# An antibody Fv against the helix and strand face of YhjP

The Fv covered a surface on the HTH marR-type domain of YhjP, an uncharacterized Bacillus subtilis protein, where a helix runs through a short loop into a strand. The light chain lay mainly over that helix end and loop, and the heavy chain over the adjoining strands and their flanking loops.

Target sequence: MKLIEHYVALVKTGCAEYGQMNEMTLTEIADCLFCTERNAKLILHKLENSNWIIRESGAGRGRKSKIAFLRRPEELLLQTAKEYTMSGKLKKAKELLQQYQSAFPGLQNEYNMWLSEVFG

Starting Fv: VH: EVQLVQSGAEVKKPGESLKISCKGSGYTFTNAIIAWVRQMPGKGLEWMGMIDPVVSYTRYSPSFQGQVTISADKSITTAYLQWSSLKASDTAMYYCARIDPEGPGAFDYWGQGTLVTVSS VL: DIVMTQTPLSSPVTLGQPASISCRSSQSLLASDGYNRLSWLQQRPGQPPRLLIYKATNRFSGVPDRFSGSGAGTDFTLKISRVEAEDVGVYYCMQDMGGRATFGGGTKVEIK

Backbone model:
């Protein structure tokens, strides 16, 4: 599963909220992502090194981490679709937009406007 | 247009306190991170730390941890850098810079700098 | 902290000739989103720094196309295809992995 899909799962599905400091255990994160705690730990590391989150870990197991989500999920999805398009991966761009159309109804319009501005 | 406007030059004596400011305009202040950068006379750039003003989260370079305080006031779109007791070695140019996580993600806009001179 | 090493320290260039500045990081700057978190800054004499290149290769808005960035992982290069008088200054590479930043030591570009 791609990194963007993990991010949107955390921020859009009600596990966490953009624009605030979220307090979450590793178990809560793993449950939200439908994965093991080990895989959740790896996903959090990837999000951190991409600067998609800021995280301050709690001491010891079961303790809550403080996590701020730095990217709006709709903006990040749009950026990813644009990057696919500029690299010639139009099928991937379309699949991504279709996957998230009901969760982010304005996303397709934003993409179409951008496409018109760039390619005219 | 994005602007960061810093407070004016300061001449201080060792042991005095100081709080310098960086006012952001032309963007939503809480959507971006503000970093502080020191440049000692004739030297390179040193990252001091940053603040995410929406969550009031700060992070410091190890070299500056405990030496300065970074803060922000969202209501007047202003970040601050503060010393409780200045030393002669604090004589430097201090810059603020913006990181927009949804933009380039780099230090895309810089303040004009605040020259701080600490001498007996 | 990730150490950023720039070479050369000084690059005197004849007007209109190319300049090339190297930056090496102690750790890979390739983030999990596929971007190298490496930026190039220019500081003209008496001025604040300004962003030239972000994510290793992307020119920031308003930066002339004579500036280009390349590289990945731990090795990065800034090139100026034809140095102009306004390009005099100090150039810094910078990394911002994991919410912390460090700068290279700087490279002074000057007209000889």

Nothing here was measured: the structures were computed, and every binding outcome was inferred from them. Binder residues carry H: or L: for the heavy or light chain, target residues have no prefix, and numbering is sequential along each chain. Each round was compared with the parent, the best design up to that point.

## CDR-L3 at the Asn51 loop and CDR-H2 on the strands

In round 1, there was reason to expect that L:glycine 99 to asparagine made binding much stronger. The glycine, in CDR-L3, had offered only a backbone hydrogen bond to Asn51. Asparagine kept it, packed against Asn51 and Ile54, and hydrogen-bonded to the backbone of Ile53. A short amide probably suited this spot because it could both fill space and pair with the strand's backbone. The variant became the parent.

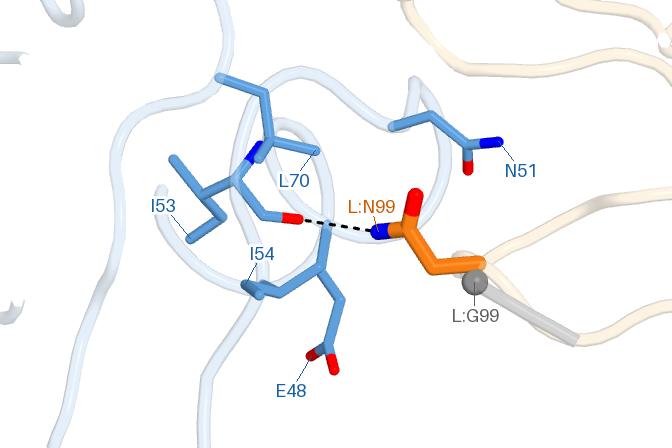
L:glycine 99 to asparagine near Asn51, Ile53 and Ile54, with the old side chain gray, the new one orange and target residues blue. These views use one predicted model apiece and draw its polar contacts as dashes; the text counts only contacts that most of the models share.

In round 2, H:tyrosine 57 to phenylalanine produced predicted binding about equivalent to the parent's. This CDR-H2 ring had rested on Met21 and Ile54, and without its hydroxyl it also reached Arg55, Glu56 and Lys66. Losses elsewhere, including the salt bridge from H:Glu102 to Arg72, may have offset the wider contact. The parent was kept.

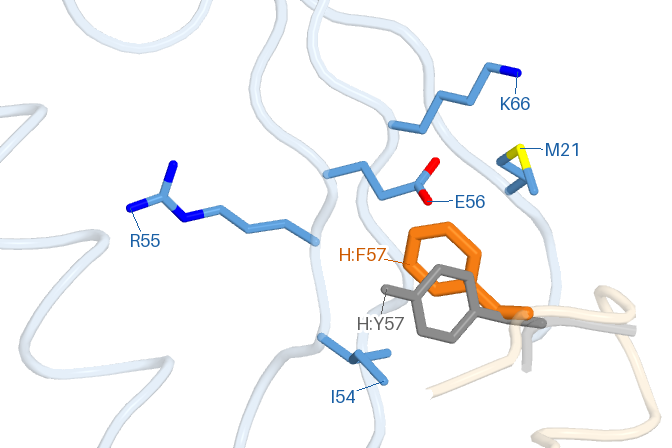
H:tyrosine 57 to phenylalanine among Met21, Ile54, Arg55, Glu56 and Lys66.

Swapped into the parent in round 3, H:asparagine 31 to glutamate and L:glycine 98 to asparagine did not appreciably alter modelled binding. In CDR-H1, a glancing contact with Tyr18 gave way to a salt bridge with Arg72, while L:Asn98 added a hydrogen bond to the Asn49 backbone. CDR-H2, however, lost contacts with Met21, Arg55 and Ala68. The pair was set aside.

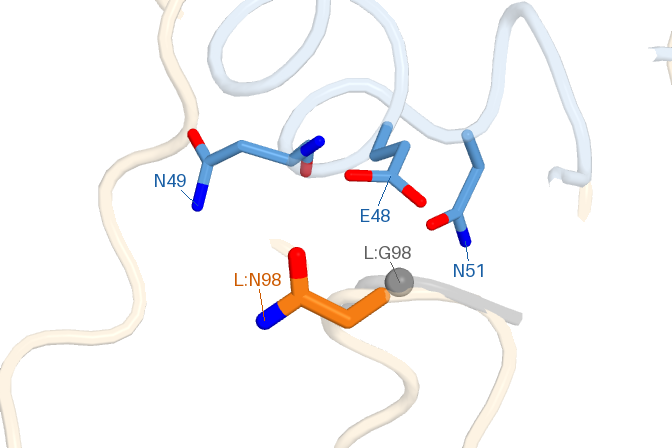
L:glycine 98 to asparagine beside Glu48, Asn49 and Asn51.

Round 4 combined H:tyrosine 57 to phenylalanine with L:glycine 98 to asparagine, and the prediction was affinity-enhancing. The phenylalanine added packing against Arg55 and Glu56, and nearby H:Arg59 formed a salt bridge with Glu48. L:Asn98 kept the backbone bond to Asn51 while lying against Asn49 and bonding to its backbone. Neither mutation had helped in its earlier setting, so the benefit may have depended on having both. Both were carried forward.

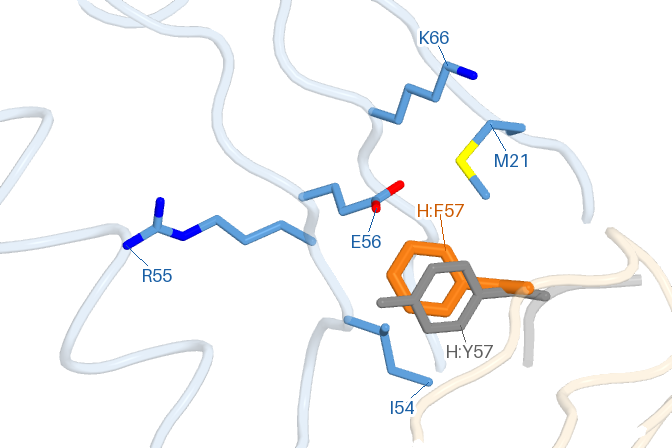
H:tyrosine 57 to phenylalanine with Met21, Ile54, Arg55 and Glu56.

## CDR-L3 and CDR-L1 around the helix end

Round 5 evaluated L:asparagine 98 to glutamine, and the result was predicted to be a far looser binder than the parent. The longer side chain moved onto Glu48 and gave up its hydrogen bond and packing with Asn49. The H:Arg59 salt bridge to Glu48 also disappeared. Since the amide group was unchanged, reach was the likely problem. The parent stood.

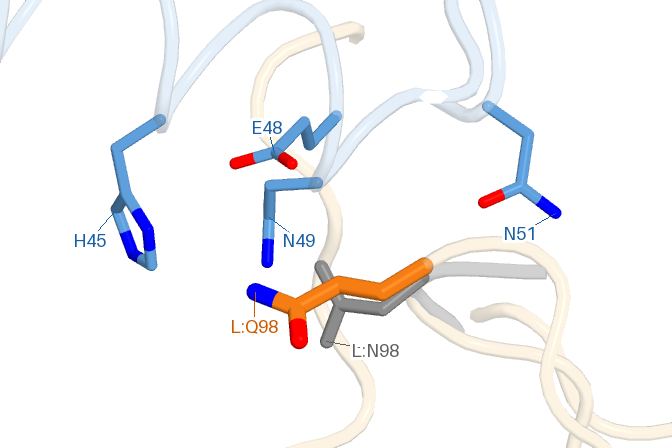
L:asparagine 98 to glutamine near His45, Glu48, Asn49 and Asn51.

In round 6, L:arginine 37 to serine with L:asparagine 99 to tryptophan gave reason to expect weaker binding, though with some doubt. The CDR-L1 arginine had leaned on Asn51, whereas serine made no consistent contact. Tryptophan bonded to the backbones of Asn51 and Ile53 and extended to Leu70, but L:Asp33 lost its hydrogen bond to Trp52. Either the shortened side chain or the added bulk could have been responsible, and neither was kept.

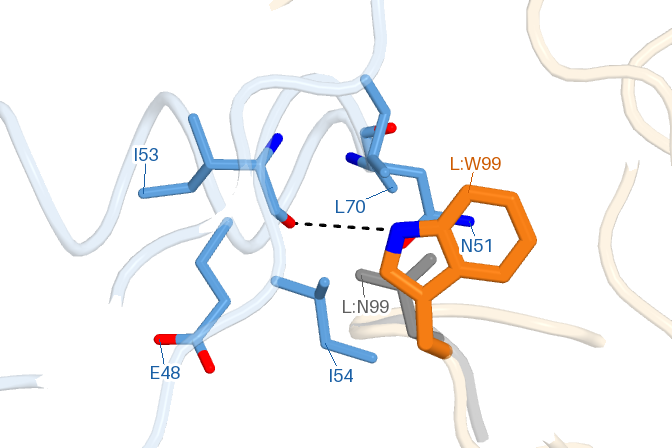
L:asparagine 99 to tryptophan with Asn51, Ile53, Ile54 and Leu70.

In round 7, L:alanine 31 to glycine produced computed binding much like the parent's. Removing the methyl group turned packing against Ser50 into a faint touch, while L:Arg37 picked up contacts with that same serine, perhaps in compensation. The alanine stayed.

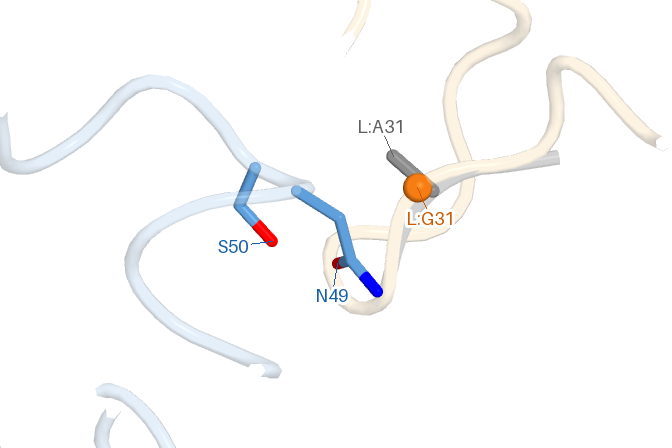
L:alanine 31 to glycine beside Asn49 and Ser50.

Introduced together in round 8, L:serine 32 to tyrosine and L:asparagine 99 to serine impaired predicted binding. The tyrosine lay along His45, Lys46 and Asn49, at the cost of a side-chain hydrogen bond to Asn49 and a backbone bond to Ser50. L:Ser99 still touched Ile54 but no longer bonded to the Ile53 backbone or packed against Asn51. Losing what round 1 had added was a plausible cause, although the mutations were not separated. The parent was retained.

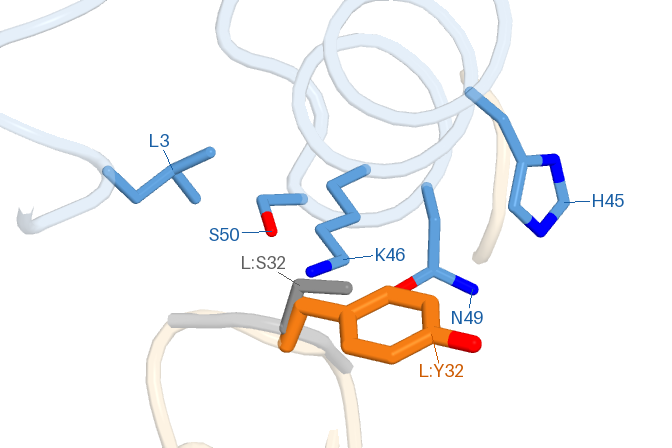
L:serine 32 to tyrosine near His45, Lys46, Asn49 and Ser50.

Round 9 paired L:serine 32 to tyrosine with L:arginine 37 to histidine, and the prediction was slightly affinity-enhancing. The tyrosine again traded hydrogen bonds for packing, here against Lys46 and Asn49. Histidine only grazed Ser50 and Asn51, where arginine had pressed on Asn51. Across the interface, H:Phe57 gained contact with Ile67 and Ala68. The contacts did not single out either mutation, and both entered the parent.

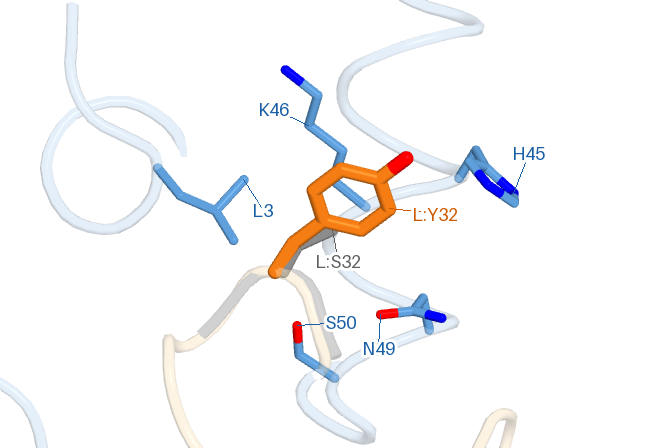
L:serine 32 to tyrosine with Lys46, Asn49 and Ser50.

## The patch around Ile54 and the neighboring loop

Round 10 tested H:aspartate 52 to tyrosine, and the variant was modelled to bind about as tightly as the parent. The CDR-H2 aspartate had scarcely reached Ile54, Ala68 and Leu70, and the ring settled against these nonpolar residues. However, H:Phe57 lost Lys66, Ile67 and Ala68, suggesting that packing was redistributed with little net gain. The mutation was not adopted.

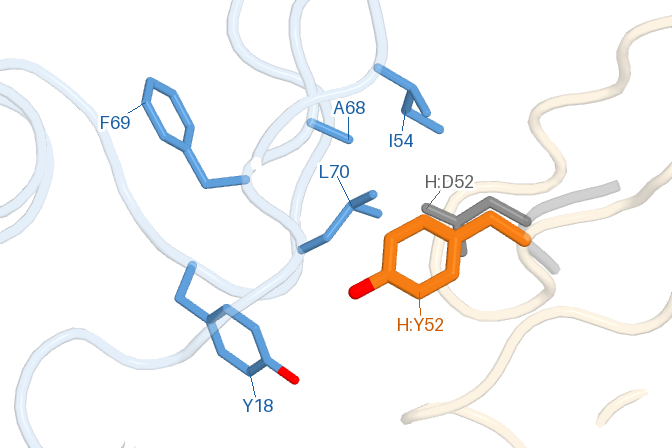
H:aspartate 52 to tyrosine near Ile54, Ala68 and Leu70.

In round 11, there was reason to expect that L:asparagine 98 to arginine with L:asparagine 99 to isoleucine made binding far weaker. The asparagines had tied CDR-L3 to Asn49, Asn51 and Ile53. The variant could not be placed reliably on the target, so its contacts could not be read. A long charged side chain next to a branched nonpolar one may have been incompatible with those close hydrogen bonds. Both mutations were dropped.

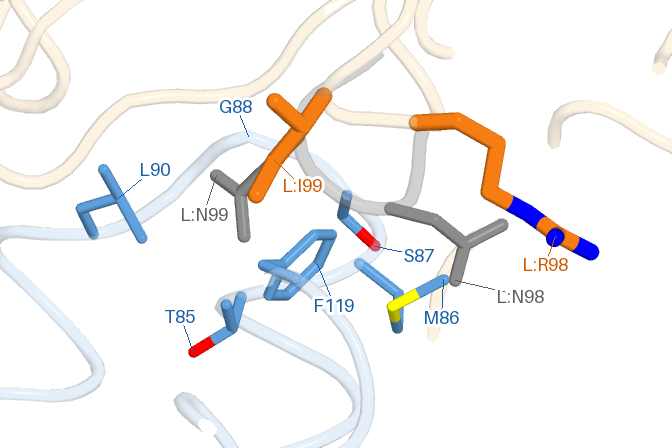
L:asparagine 98 to arginine and L:asparagine 99 to isoleucine, with the old binder laid onto the new pose near Thr85, Met86, Ser87 and Phe119.

## CDR-L1 beside Lys46 and Asn49

In round 12, L:tyrosine 32 to serine produced predicted binding on a par with the parent's. Serine kept contact with Lys46 and recovered its hydrogen bonds to Asn49 and Ser50, so polar bonding and aromatic packing seemed roughly interchangeable here. This hinted that L:His37 had contributed in round 9, though the margin was small, and that L:Ser99 had been the liability in round 8. The parent kept its tyrosine.

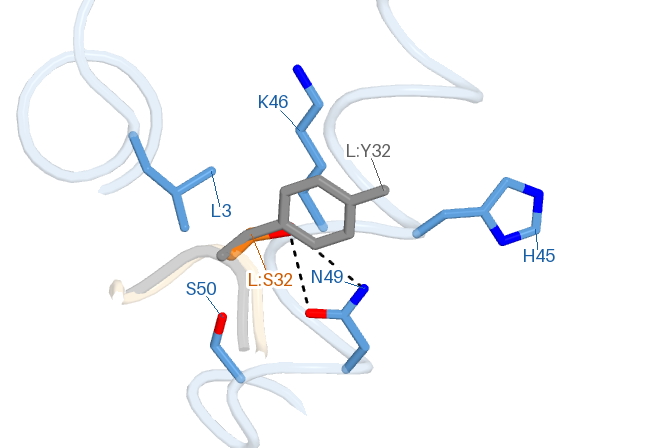
L:tyrosine 32 to serine beside Lys46, Asn49 and Ser50.

## The heavy chain over the strands and flanking loops

Swapped into the parent in round 13, H:asparagine 31 to glutamate and H:phenylalanine 57 to lysine severely impaired computed binding. H:Asn31 had hydrogen-bonded to Arg72, and H:Phe57 had spread over Met21 and both strands. No dependable binding arrangement emerged for the variant. Because the glutamate had been tolerated in round 3, suspicion fell on the lysine, which would bring positive charge to a partly nonpolar site near Arg55 and Lys66. The parent was unchanged.

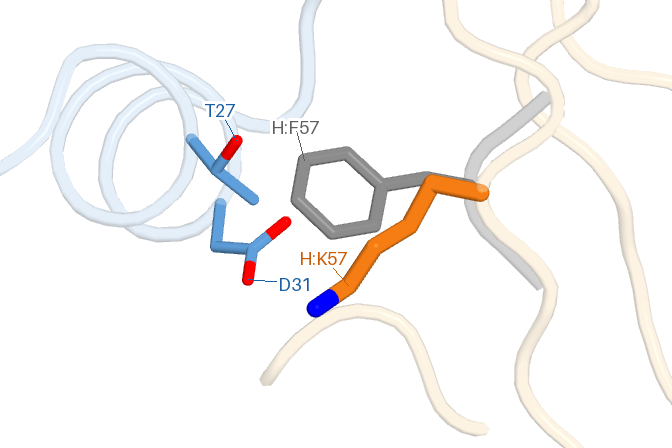
H:phenylalanine 57 to lysine, with the old binder laid onto the new pose near Thr27 and Asp31.

For H:valine 55 to serine, in round 14, the prediction was affinity-neutral. The valine had sat against Gln20, Met21 and Ala68, which serine merely brushed. H:Ile33 and H:Asp52 gained contact with Leu70 as H:Pro101 lost it. The valine's packing appeared dispensable or readily compensated, and the parent remained as it was.

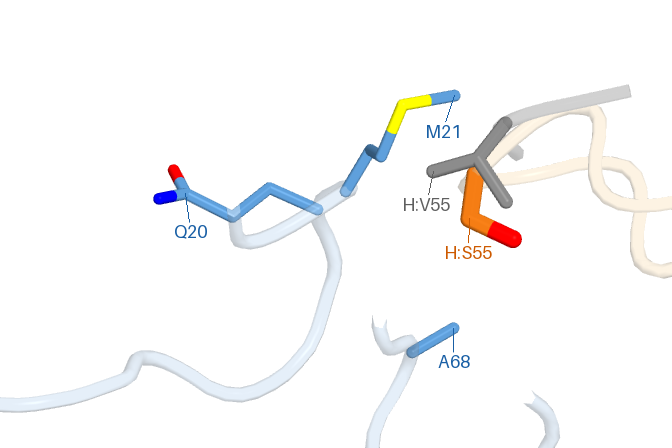
H:valine 55 to serine with Gln20, Met21 and Ala68.

Round 15 evaluated H:phenylalanine 57 to glutamate with H:proline 101 to methionine, and the resulting Fv was predicted to be a far looser binder. In the parent, the ring covered the strands, while the CDR-H3 proline rested on Leu70 and made a backbone bond to Arg71. The variant's position was too uncertain to interpret. Burying a carboxylate could have been costly, as could losing the proline's restraint on its loop. Neither mutation went forward.

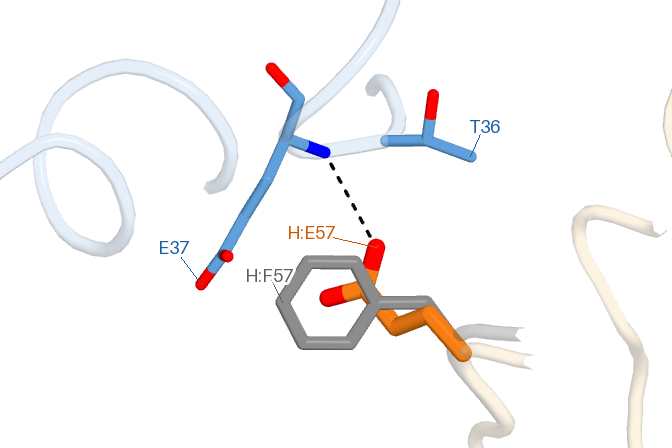
H:phenylalanine 57 to glutamate, with the old binder laid onto the new pose near Thr36 and Glu37.

In round 16, there was reason to expect that H:phenylalanine 57 to leucine made binding neither stronger nor weaker. Leucine retained the ring's partners apart from Arg55, still covering Met21, Ile54, Glu56 and Lys66 through Ala68. Hydrophobic bulk therefore seemed to matter more than aromaticity. The phenylalanine was kept.

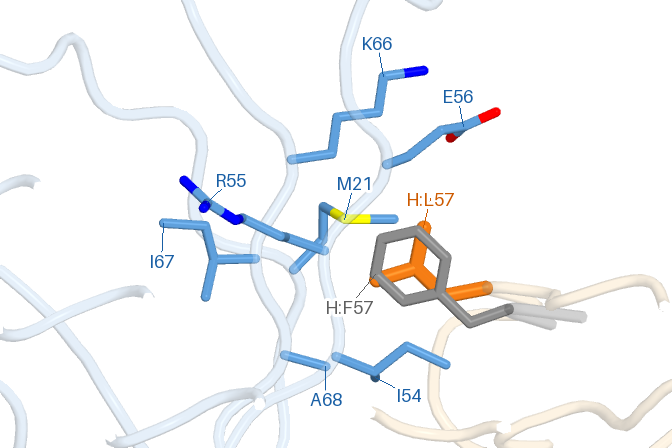
H:phenylalanine 57 to leucine among Met21, Ile54, Glu56, Lys66, Ile67 and Ala68.

## The whole interface

The best design overall came from round 9 and was predicted to bind far better than the starting Fv. It carried H:Phe57, L:Tyr32, L:His37, L:Asn98 and L:Asn99.

Final Fv: VH: EVQLVQSGAEVKKPGESLKISCKGSGYTFTNAIIAWVRQMPGKGLEWMGMIDPVVSFTRYSPSFQGQVTISADKSITTAYLQWSSLKASDTAMYYCARIDPEGPGAFDYWGQGTLVTVSS VL: DIVMTQTPLSSPVTLGQPASISCRSSQSLLAYDGYNHLSWLQQRPGQPPRLLIYKATNRFSGVPDRFSGSGAGTDFTLKISRVEAEDVGVYYCMQDMNNRATFGGGTKVEIK

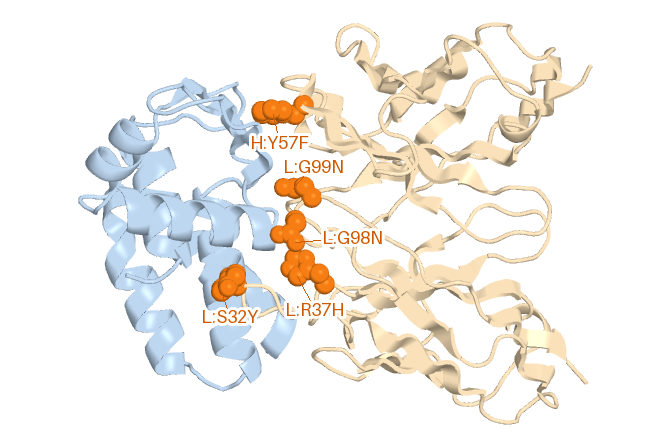
The final complex, with the target pale blue, the binder pale orange and side chains that differ from the start as orange spheres.

The predictions favored, above all, short amides in CDR-L3 against the target segment from Asn49 to Ile54. L:Asn99, which bonded to the Ile53 backbone, gave the only large gain traceable to a single mutation, and L:Asn98 could not be lengthened even to glutamine. They also favored an uncharged, hydrophobic side chain at H:57, either phenylalanine or leucine, over Met21 and the strands. Around these sites, H:Arg59 paired with Glu48, H:Glu102 with Arg71 and L:Tyr35 with Glu83, although none of these binder residues was varied.

There was more latitude at L:31, L:32, H:52 and H:55, where adding or removing packing barely moved predicted binding. The predictions argued against charge at H:57, arginine at L:98, serine or isoleucine at L:99 and, less certainly, tryptophan there, with the caution that each was seen only alongside another mutation.